# Designing a minibinder for archaeal ribonuclease P protein component 1

The surface this binder covers on archaeal ribonuclease P protein component 1 is made mostly of strands, with adjoining loops and a bit of helix. Valine, leucine and isoleucine side chains sit among threonines and glycines, flanked by an arginine and a glutamate. The binder, a 90-residue miniprotein, lays two helices across this patch. All structures and outcomes here come from computation, so treat them as plausible predictions that no experiment has checked.

Target sequence: MHELTGLRVRVVLATDGGMIGMEGTVMNETRETLVIEDGHERIVPKRGTTFEFTLDDGSTSVLEGDAIAYRPEDRIKRAGDHRRRSRG

Starting binder: MGKMSKDLKEFIEIMSSSVGALASFFEAGDYKVVKRWSRIFLKNAKNLYNKYVKLAKDDEDKKLYKILYEKYKKAGEEIEKEAIEKLKKQ

This is the structural model for those sequences.
Amino acid sequence: MHELTGLRVRVVLATDGGMIGMEGTVMNETRETLVIEDGHERIVPKRGTTFEFTLDDGSTSVLEGDAIAYRPEDRIKRAGDHRRRSRG
Amino acid sequence: MGKMSKDLKEFIEIMSSSVGALASFFEAGDYKVVKRWSRIFLKNAKNLYNKYVKLAKDDEDKKLYKILYEKYKKAGEEIEKEAIEKLKKQ
Repeated sequence: MHELTGLRVRVVLATDGGMIGMEGTVMNETRETLVIEDGHERIVPKRGTTFEFTLDDGSTSVLEGDAIAYRPEDRIKRAGDHRRRSRG
Repeated sequence: MGKMSKDLKEFIEIMSSSVGALASFFEAGDYKVVKRWSRIFLKNAKNLYNKYVKLAKDDEDKKLYKILYEKYKKAGEEIEKEAIEKLKKQ
């Protein structure tokens, strides 16, 4: 599974309206947060935040932080499973 | 058009991205997600408008911020309406 680390990200909706428009590069990810850098590091909660990621092919993907707060890092993804379409 | 301020470009970009997020959830069929975020979007939009309109240097720019805000607000409200209708038809 590809990590979110290294992707460009922007906060596009948030219960904390002060975060809207915040953008940068994902430097680290925990279960509950993204660490985003734009000259300095900012810790952004996943819950109550919607993110726009810029993918390697230049397209964007919109994800609720709530949906990635329960990413199955502890669940073994079926090894060698290509259903994620890692290139698409 | 070559004189559009940096603040105005910023406002448009952020508002477009926020409405675009609602539209993305709608196109994915995530109508409950649209409903949940629509109320937050309206608060985000109003707060953003209030912040940026204070940066306007003249009445023409103030009018433009208001026109854009109303357009984005209406777009978000229409997406919410459509999502609610989709939920009722399930």

Helix 1 of the binder runs past target R10, V12, L13, G21 and V62. Helix 2 meets the target from L13 to I20, from G48 to T50, and at E64. Each mutant is built on the running best and compared with it, beginning with the starting design. All substitutions are in the binder.

1. What does I14K+K46E do? Prediction: the mutant binds far worse. Binder I14 in helix 1 rests against target G21, while K46 in helix 2 has no lasting contact with the target. With a charge added at one site and reversed at the other, the model can no longer place the binder reliably. This mutant alone cannot tell us which substitution matters.

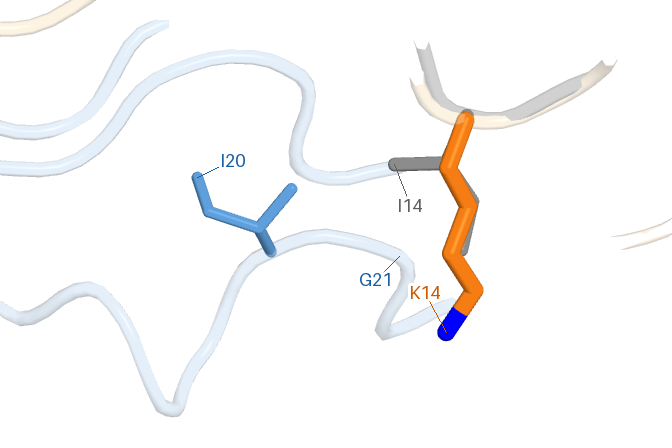
I14K overlaid on the earlier pose near target I20 and G21, with the old side chain gray, the new one orange and target residues blue. The close-ups each come from a single predicted structure, whose polar contacts are dashed; a bond that most other predictions lack is treated as absent in the text.

2. How does A21W+S24D fare? Prediction: it is expected to hurt badly. These small helix 1 residues lie against target L13 and V62, respectively, and the mutant has no dependable binding position. Tryptophan may be too bulky, or aspartate may be costly to bury beside a valine.

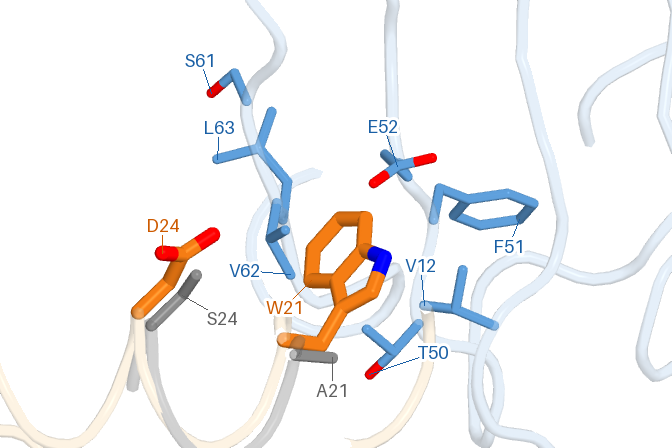
A21W and S24D overlaid on the earlier pose, with target residues including V12, T50 and V62.

3. What about I14V+S18N? Prediction: much worse binding. Valine shortens the side chain touching target G21, and asparagine replaces a serine that hydrogen-bonds to the backbone of target V12. The fit becomes uncertain, possibly because a backbone partner offers little flexibility to a longer side chain, though either substitution could be responsible.

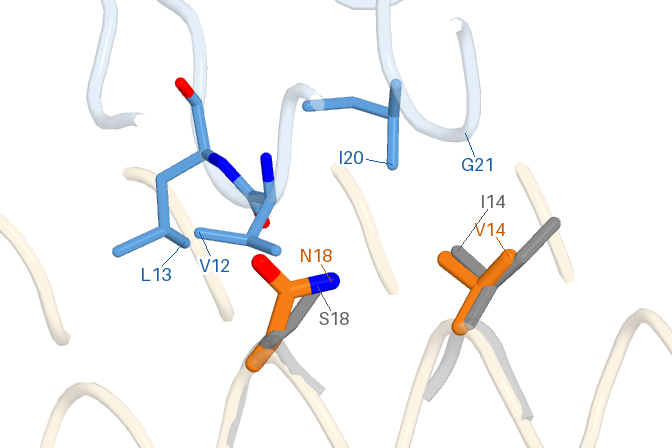
I14V and S18N overlaid on the earlier pose beside target V12, L13, I20 and G21.

4. What happens with A21E+F41W? Prediction: this pair is expected to hurt severely. Binder A21 and F41 converge on target L13 from different helices. Adding a charge and a larger ring around that leucine plausibly spoils a close nonpolar fit, and no convincing complex emerges.

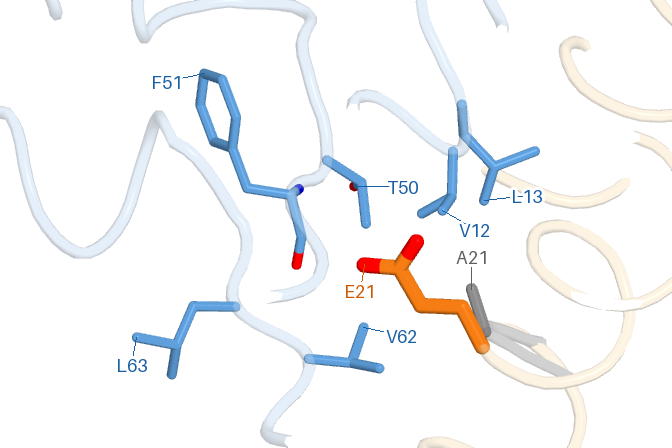
A21E overlaid on the earlier pose, with target residues including V12, L13 and V62.

5. Does V33S change anything? Prediction: it binds worse. In helix 2, valine's packing against target E64 gives way to a serine hydrogen bond with the same residue. Binder D30 also ends up near E64, bringing negative charges together. That repulsion and the lost packing may outweigh the new bond.

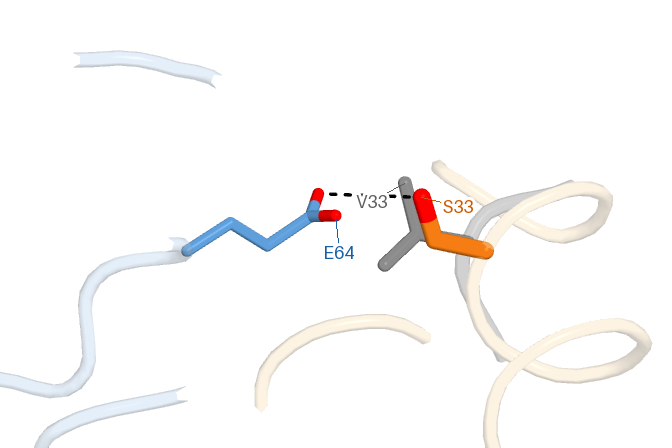
V33S beside target E64.

6. How does E13R+A21D compare? Prediction: it binds far worse. Binder E13 in helix 1 forms a salt bridge with target R10, so arginine would put like charges face to face. Aspartate at 21 would bring a charge to the nonpolar target L13. Either could explain why the binder's placement is now unreliable.

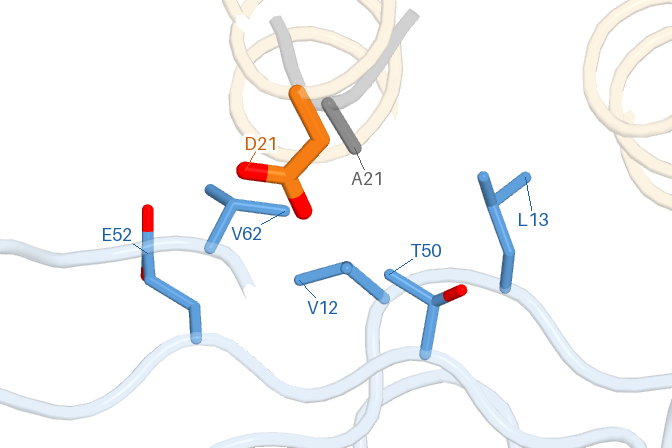
A21D overlaid on the earlier pose, with target residues including V12, L13 and V62.

7. What comes of R36M+N44S? Prediction: a large loss in binding. In helix 2, R36 makes a salt bridge with target E64, while N44 hydrogen-bonds to the backbone of target A14 and touches I20. Methionine cannot pair charges and serine may fall short of the backbone. Together they leave no clear binding mode.

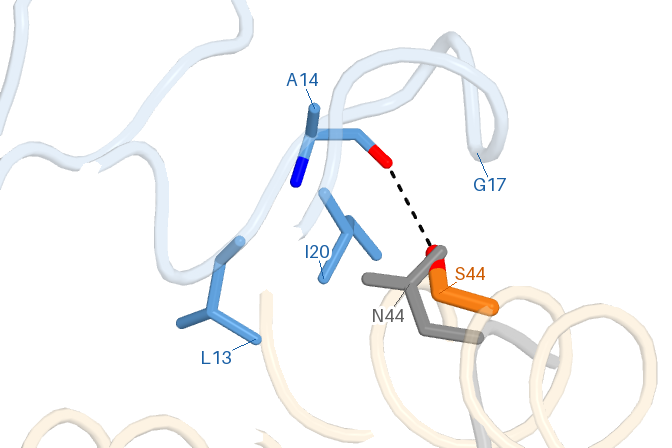
N44S with target L13, A14, G17 and I20.

8. What is the effect of W37I? Prediction: it is expected to hurt greatly. This helix 2 tryptophan spreads over target L13, A14, G48, T49, T50 and E64, and also hydrogen-bonds to E64. Isoleucine has neither the broad ring nor a hydrogen-bond donor, which probably explains why the complex is no longer well defined.

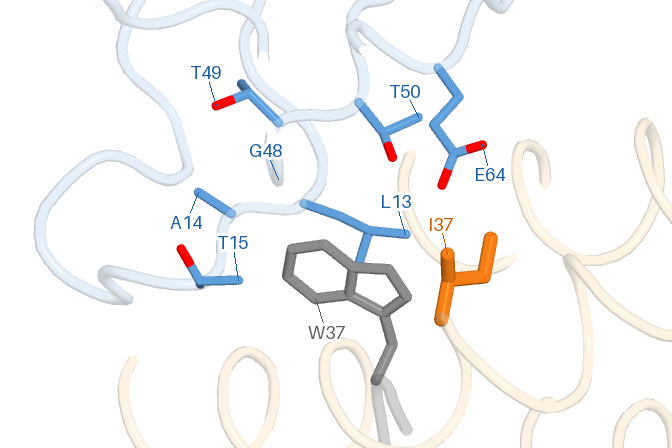
W37I among target L13, A14, T15, G48, T49, T50 and E64.

9. Where does S24I+I40H lead? Prediction: to far worse binding. Binder S24 sits against target V62, and I40 in helix 2 against the target's loop residue T15. The model finds no trustworthy arrangement for the mutant. Isoleucine may crowd the first site, or the more polar histidine may fit the second poorly.

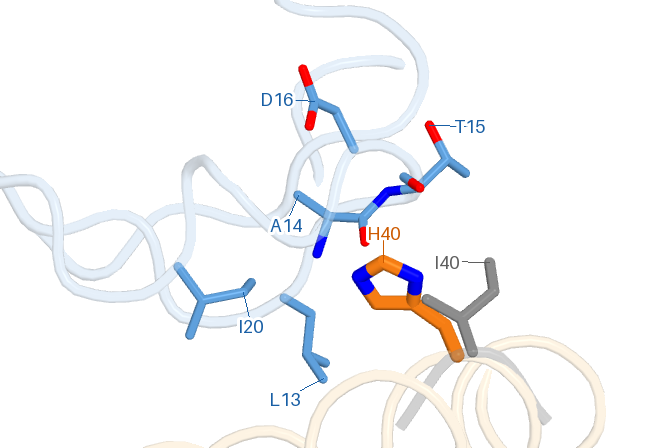
I40H overlaid on the earlier pose, with target residues including A14, T15 and D16.

10. And F41V? Prediction: the binder is much worse for it. Phenylalanine reaches from helix 2 to target L13, and with valine there the docking becomes doubtful. Both side chains are nonpolar, so the likely problem is a gap left by the smaller one.

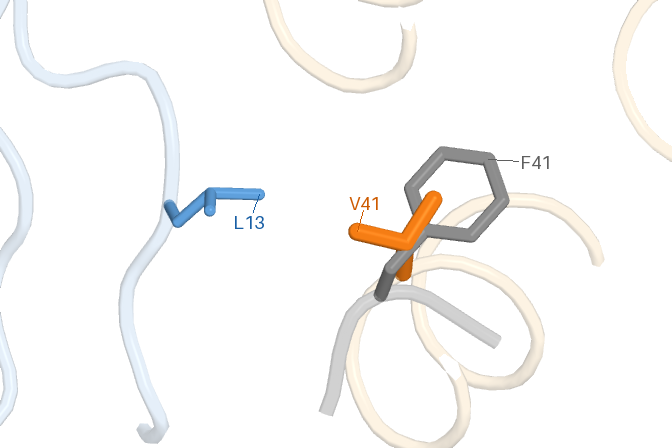
F41V beside target L13.

11. How does L22K+I40M perform? Prediction: it is expected to hurt considerably. Binder L22 in helix 1 only grazes target L13, and I40 leans on target T15. The mutant has no reliable fit, which these modest contacts do not readily explain. Lysine might disturb the binder's own packing, but the two substitutions cannot be separated here.

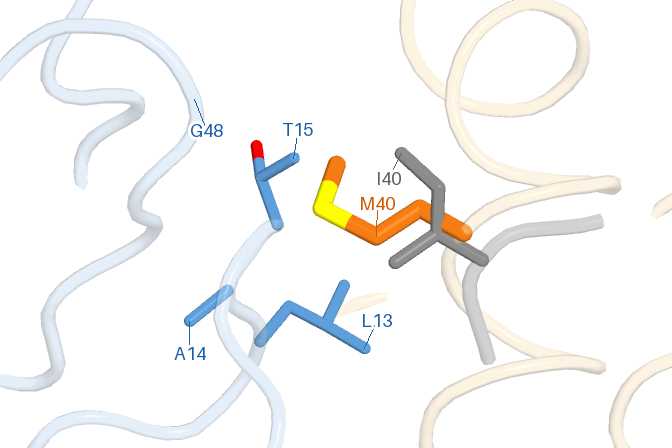
I40M with target L13, A14, T15 and G48.

12. What does I14K do alone? Prediction: it binds better, and becomes the running best. Where isoleucine touched target G21, lysine lies against target I20, probably using its long hydrocarbon stem while its charge stays in water. Binder W37 gains a hydrogen bond to target T50, binder N44 shifts from target I20 to G17, and binder S17 loses its hydrogen bond to target R10. In hindsight, the first mutant's trouble points to K46E, alone or in combination with this lysine.

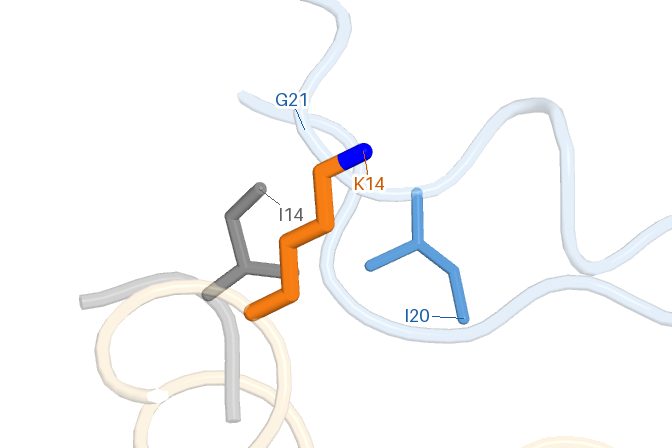
I14K beside target I20 and G21.

13. What follows from K14R? Prediction: far worse binding. The lysine lying along target I20 is replaced by another long, positive side chain, yet the binder's position becomes uncertain. Charge alone is evidently not enough, and arginine's broad, flat tip may be harder to accommodate.

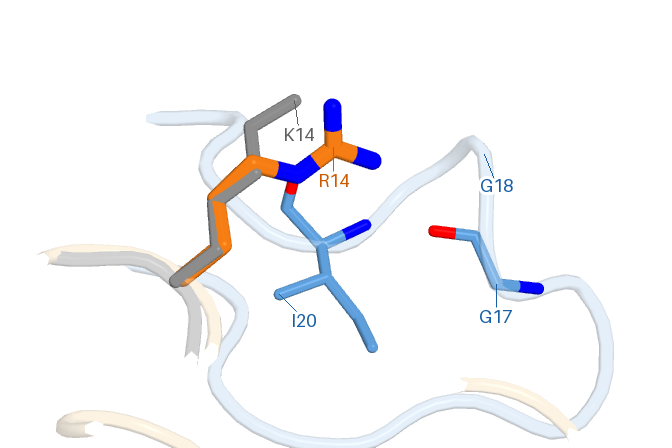
K14R overlaid on the earlier pose near target G17, G18 and I20.

14. Does F25Y matter? Prediction: yes, it is expected to hurt a great deal. Binder F25 in helix 1 nestles among target T50, V62 and E64. Tyrosine adds only a hydroxyl, but no convincing complex remains, suggesting that the ring's tip has no room or no partner for a polar group.

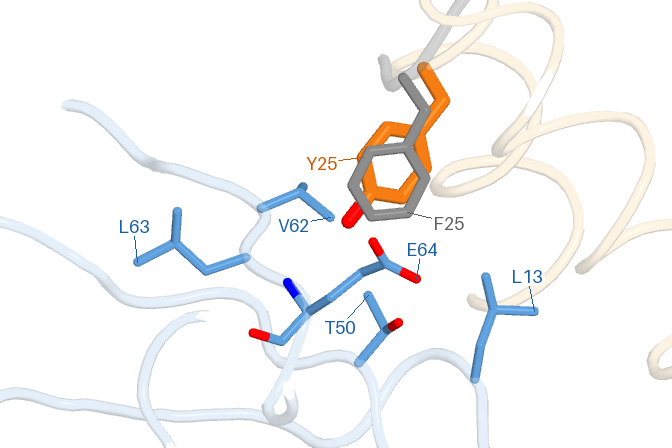
F25Y with target L13, T50, V62, L63 and E64.

15. How about S18E? Prediction: this mutant binds much worse. In the running best, binder S18 hydrogen-bonds to the backbone of target V12 and touches L13. Glutamate is longer and charged, and cannot normally donate a hydrogen bond. The model's failure to settle on a fit, seen also in the mutant carrying S18N, suggests a site suited to a small hydroxyl.

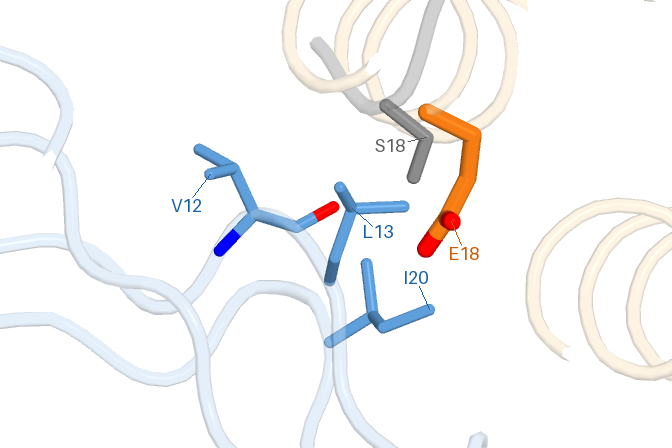
S18E overlaid on the earlier pose beside target V12, L13 and I20.

16. What is the result of E13D+L22W? Prediction: a steep drop in binding. Binder E13 has no persistent target contact in the running best, and L22 just brushes target L13, so the contacts say little about why the placement becomes unreliable. Both mutants that replace L22 fare poorly, but each carries a second substitution.

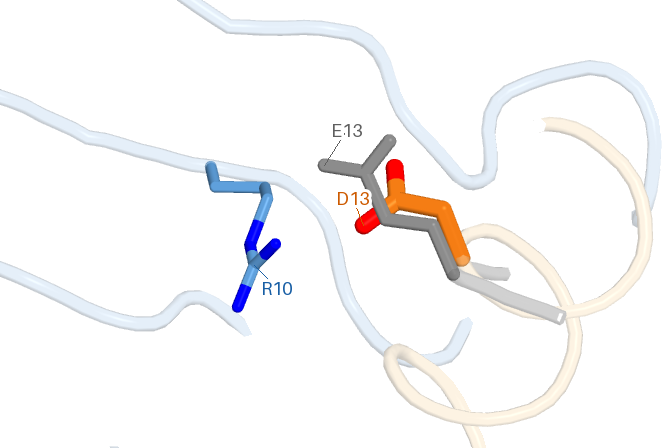
E13D overlaid on the earlier pose near target R10.

17. What do we get from S17T+F25M? Prediction: worse binding. In helix 1, threonine keeps serine's contact with target V12, reaches I20 and hydrogen-bonds to R10. Binder K14 also gains a hydrogen bond to the backbone of target G18. Methionine, however, keeps target V62 while giving up T50 and E64, and binder S24 and F41 lose touch with target V62 and L13, respectively. The lost packing may outweigh the gains, though neither substitution is tested alone.

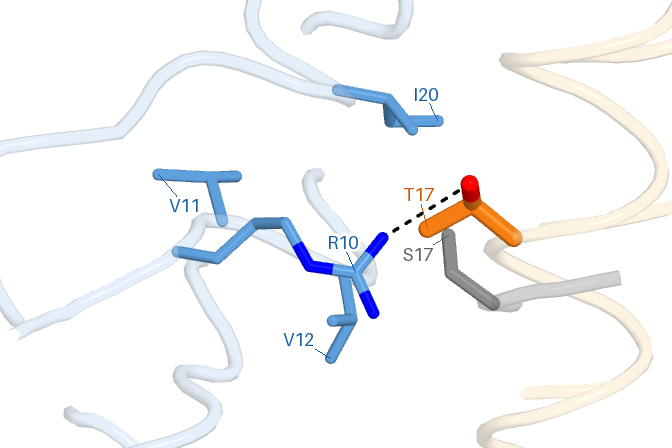
S17T with target R10, V11, V12 and I20.

18. How does V33H turn out? Prediction: it is expected to hurt sharply. Histidine replaces the valine resting on target E64, and the binder has no dependable position. Since serine is also unfavorable here, this site seems to prefer a compact nonpolar side chain despite the neighboring acid.

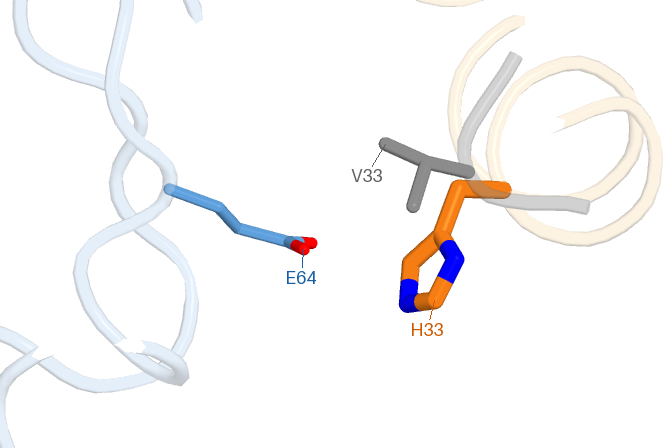
V33H beside target E64.

19. What does S17G+A23R do? Prediction: it binds better, and both substitutions join the running best. Serine lay against target V12, whereas glycine only skims R10 and V12. Position 23 in helix 1 makes no lasting target contact as either alanine or arginine. Elsewhere, the backbone of binder E13 gains a hydrogen bond to target R10, and binder N44 regains target I20. Removing the serine side chain may let the helix settle more comfortably, but the credit cannot be assigned to either substitution.

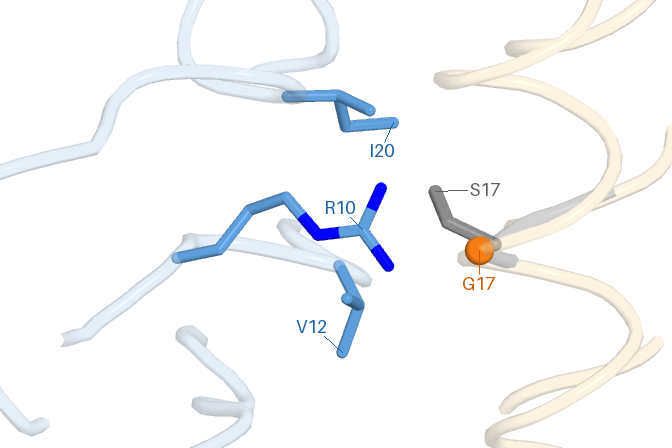
S17G with target R10, V12 and I20.

The best design overall carries I14K+S17G+A23R. It is predicted to bind far better than the starting design, and its modelled interface is well defined.

Final binder: MGKMSKDLKEFIEKMSGSVGALRSFFEAGDYKVVKRWSRIFLKNAKNLYNKYVKLAKDDEDKKLYKILYEKYKKAGEEIEKEAIEKLKKQ

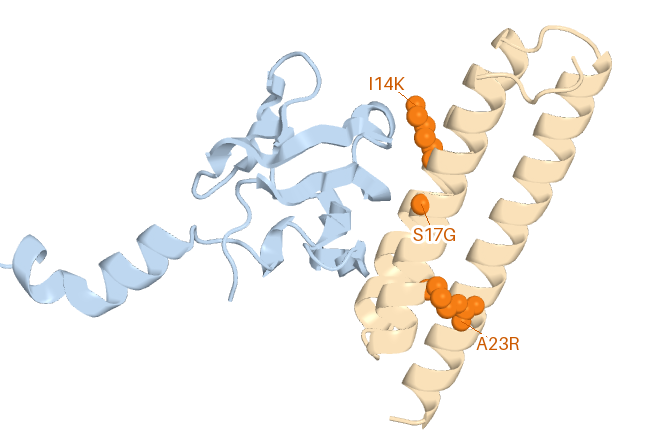
The final complex, with the target pale blue, the binder pale orange and side chains that differ from the start as orange spheres.

## What this target wants from a binder

The predictions favor a close aromatic fit at the center. Binder W37 covers target L13, A14 and G48 to T50, with hydrogen bonds to T50 and E64. Binder F41 meets target L13, and F25 sits among target T50, V62 and E64. Avoid shrinking W37 or F41 to aliphatic side chains, or adding a hydroxyl to F25.

Along helix 1, the predictions favor lysine over isoleucine or arginine at 14, against target I20 and G21, and serine at 18 for the target V12 backbone. Small residues at 21 and 24, facing target V12, L13 and V62, look safest, as does glycine at 17 alongside R23, although that evidence comes from paired substitutions.

On helix 2, compact, nonpolar V33 is favored beside target E64. Binder R36 supplies a salt bridge to that glutamate, I40 covers target T15, and N44 bonds to the target A14 backbone. These are worth keeping, though none is tested alone. Be wary of adding charge or bulk around target L13, bringing acids near target E64, or assuming that binder L22 and K46 are free to change because they make little or no target contact.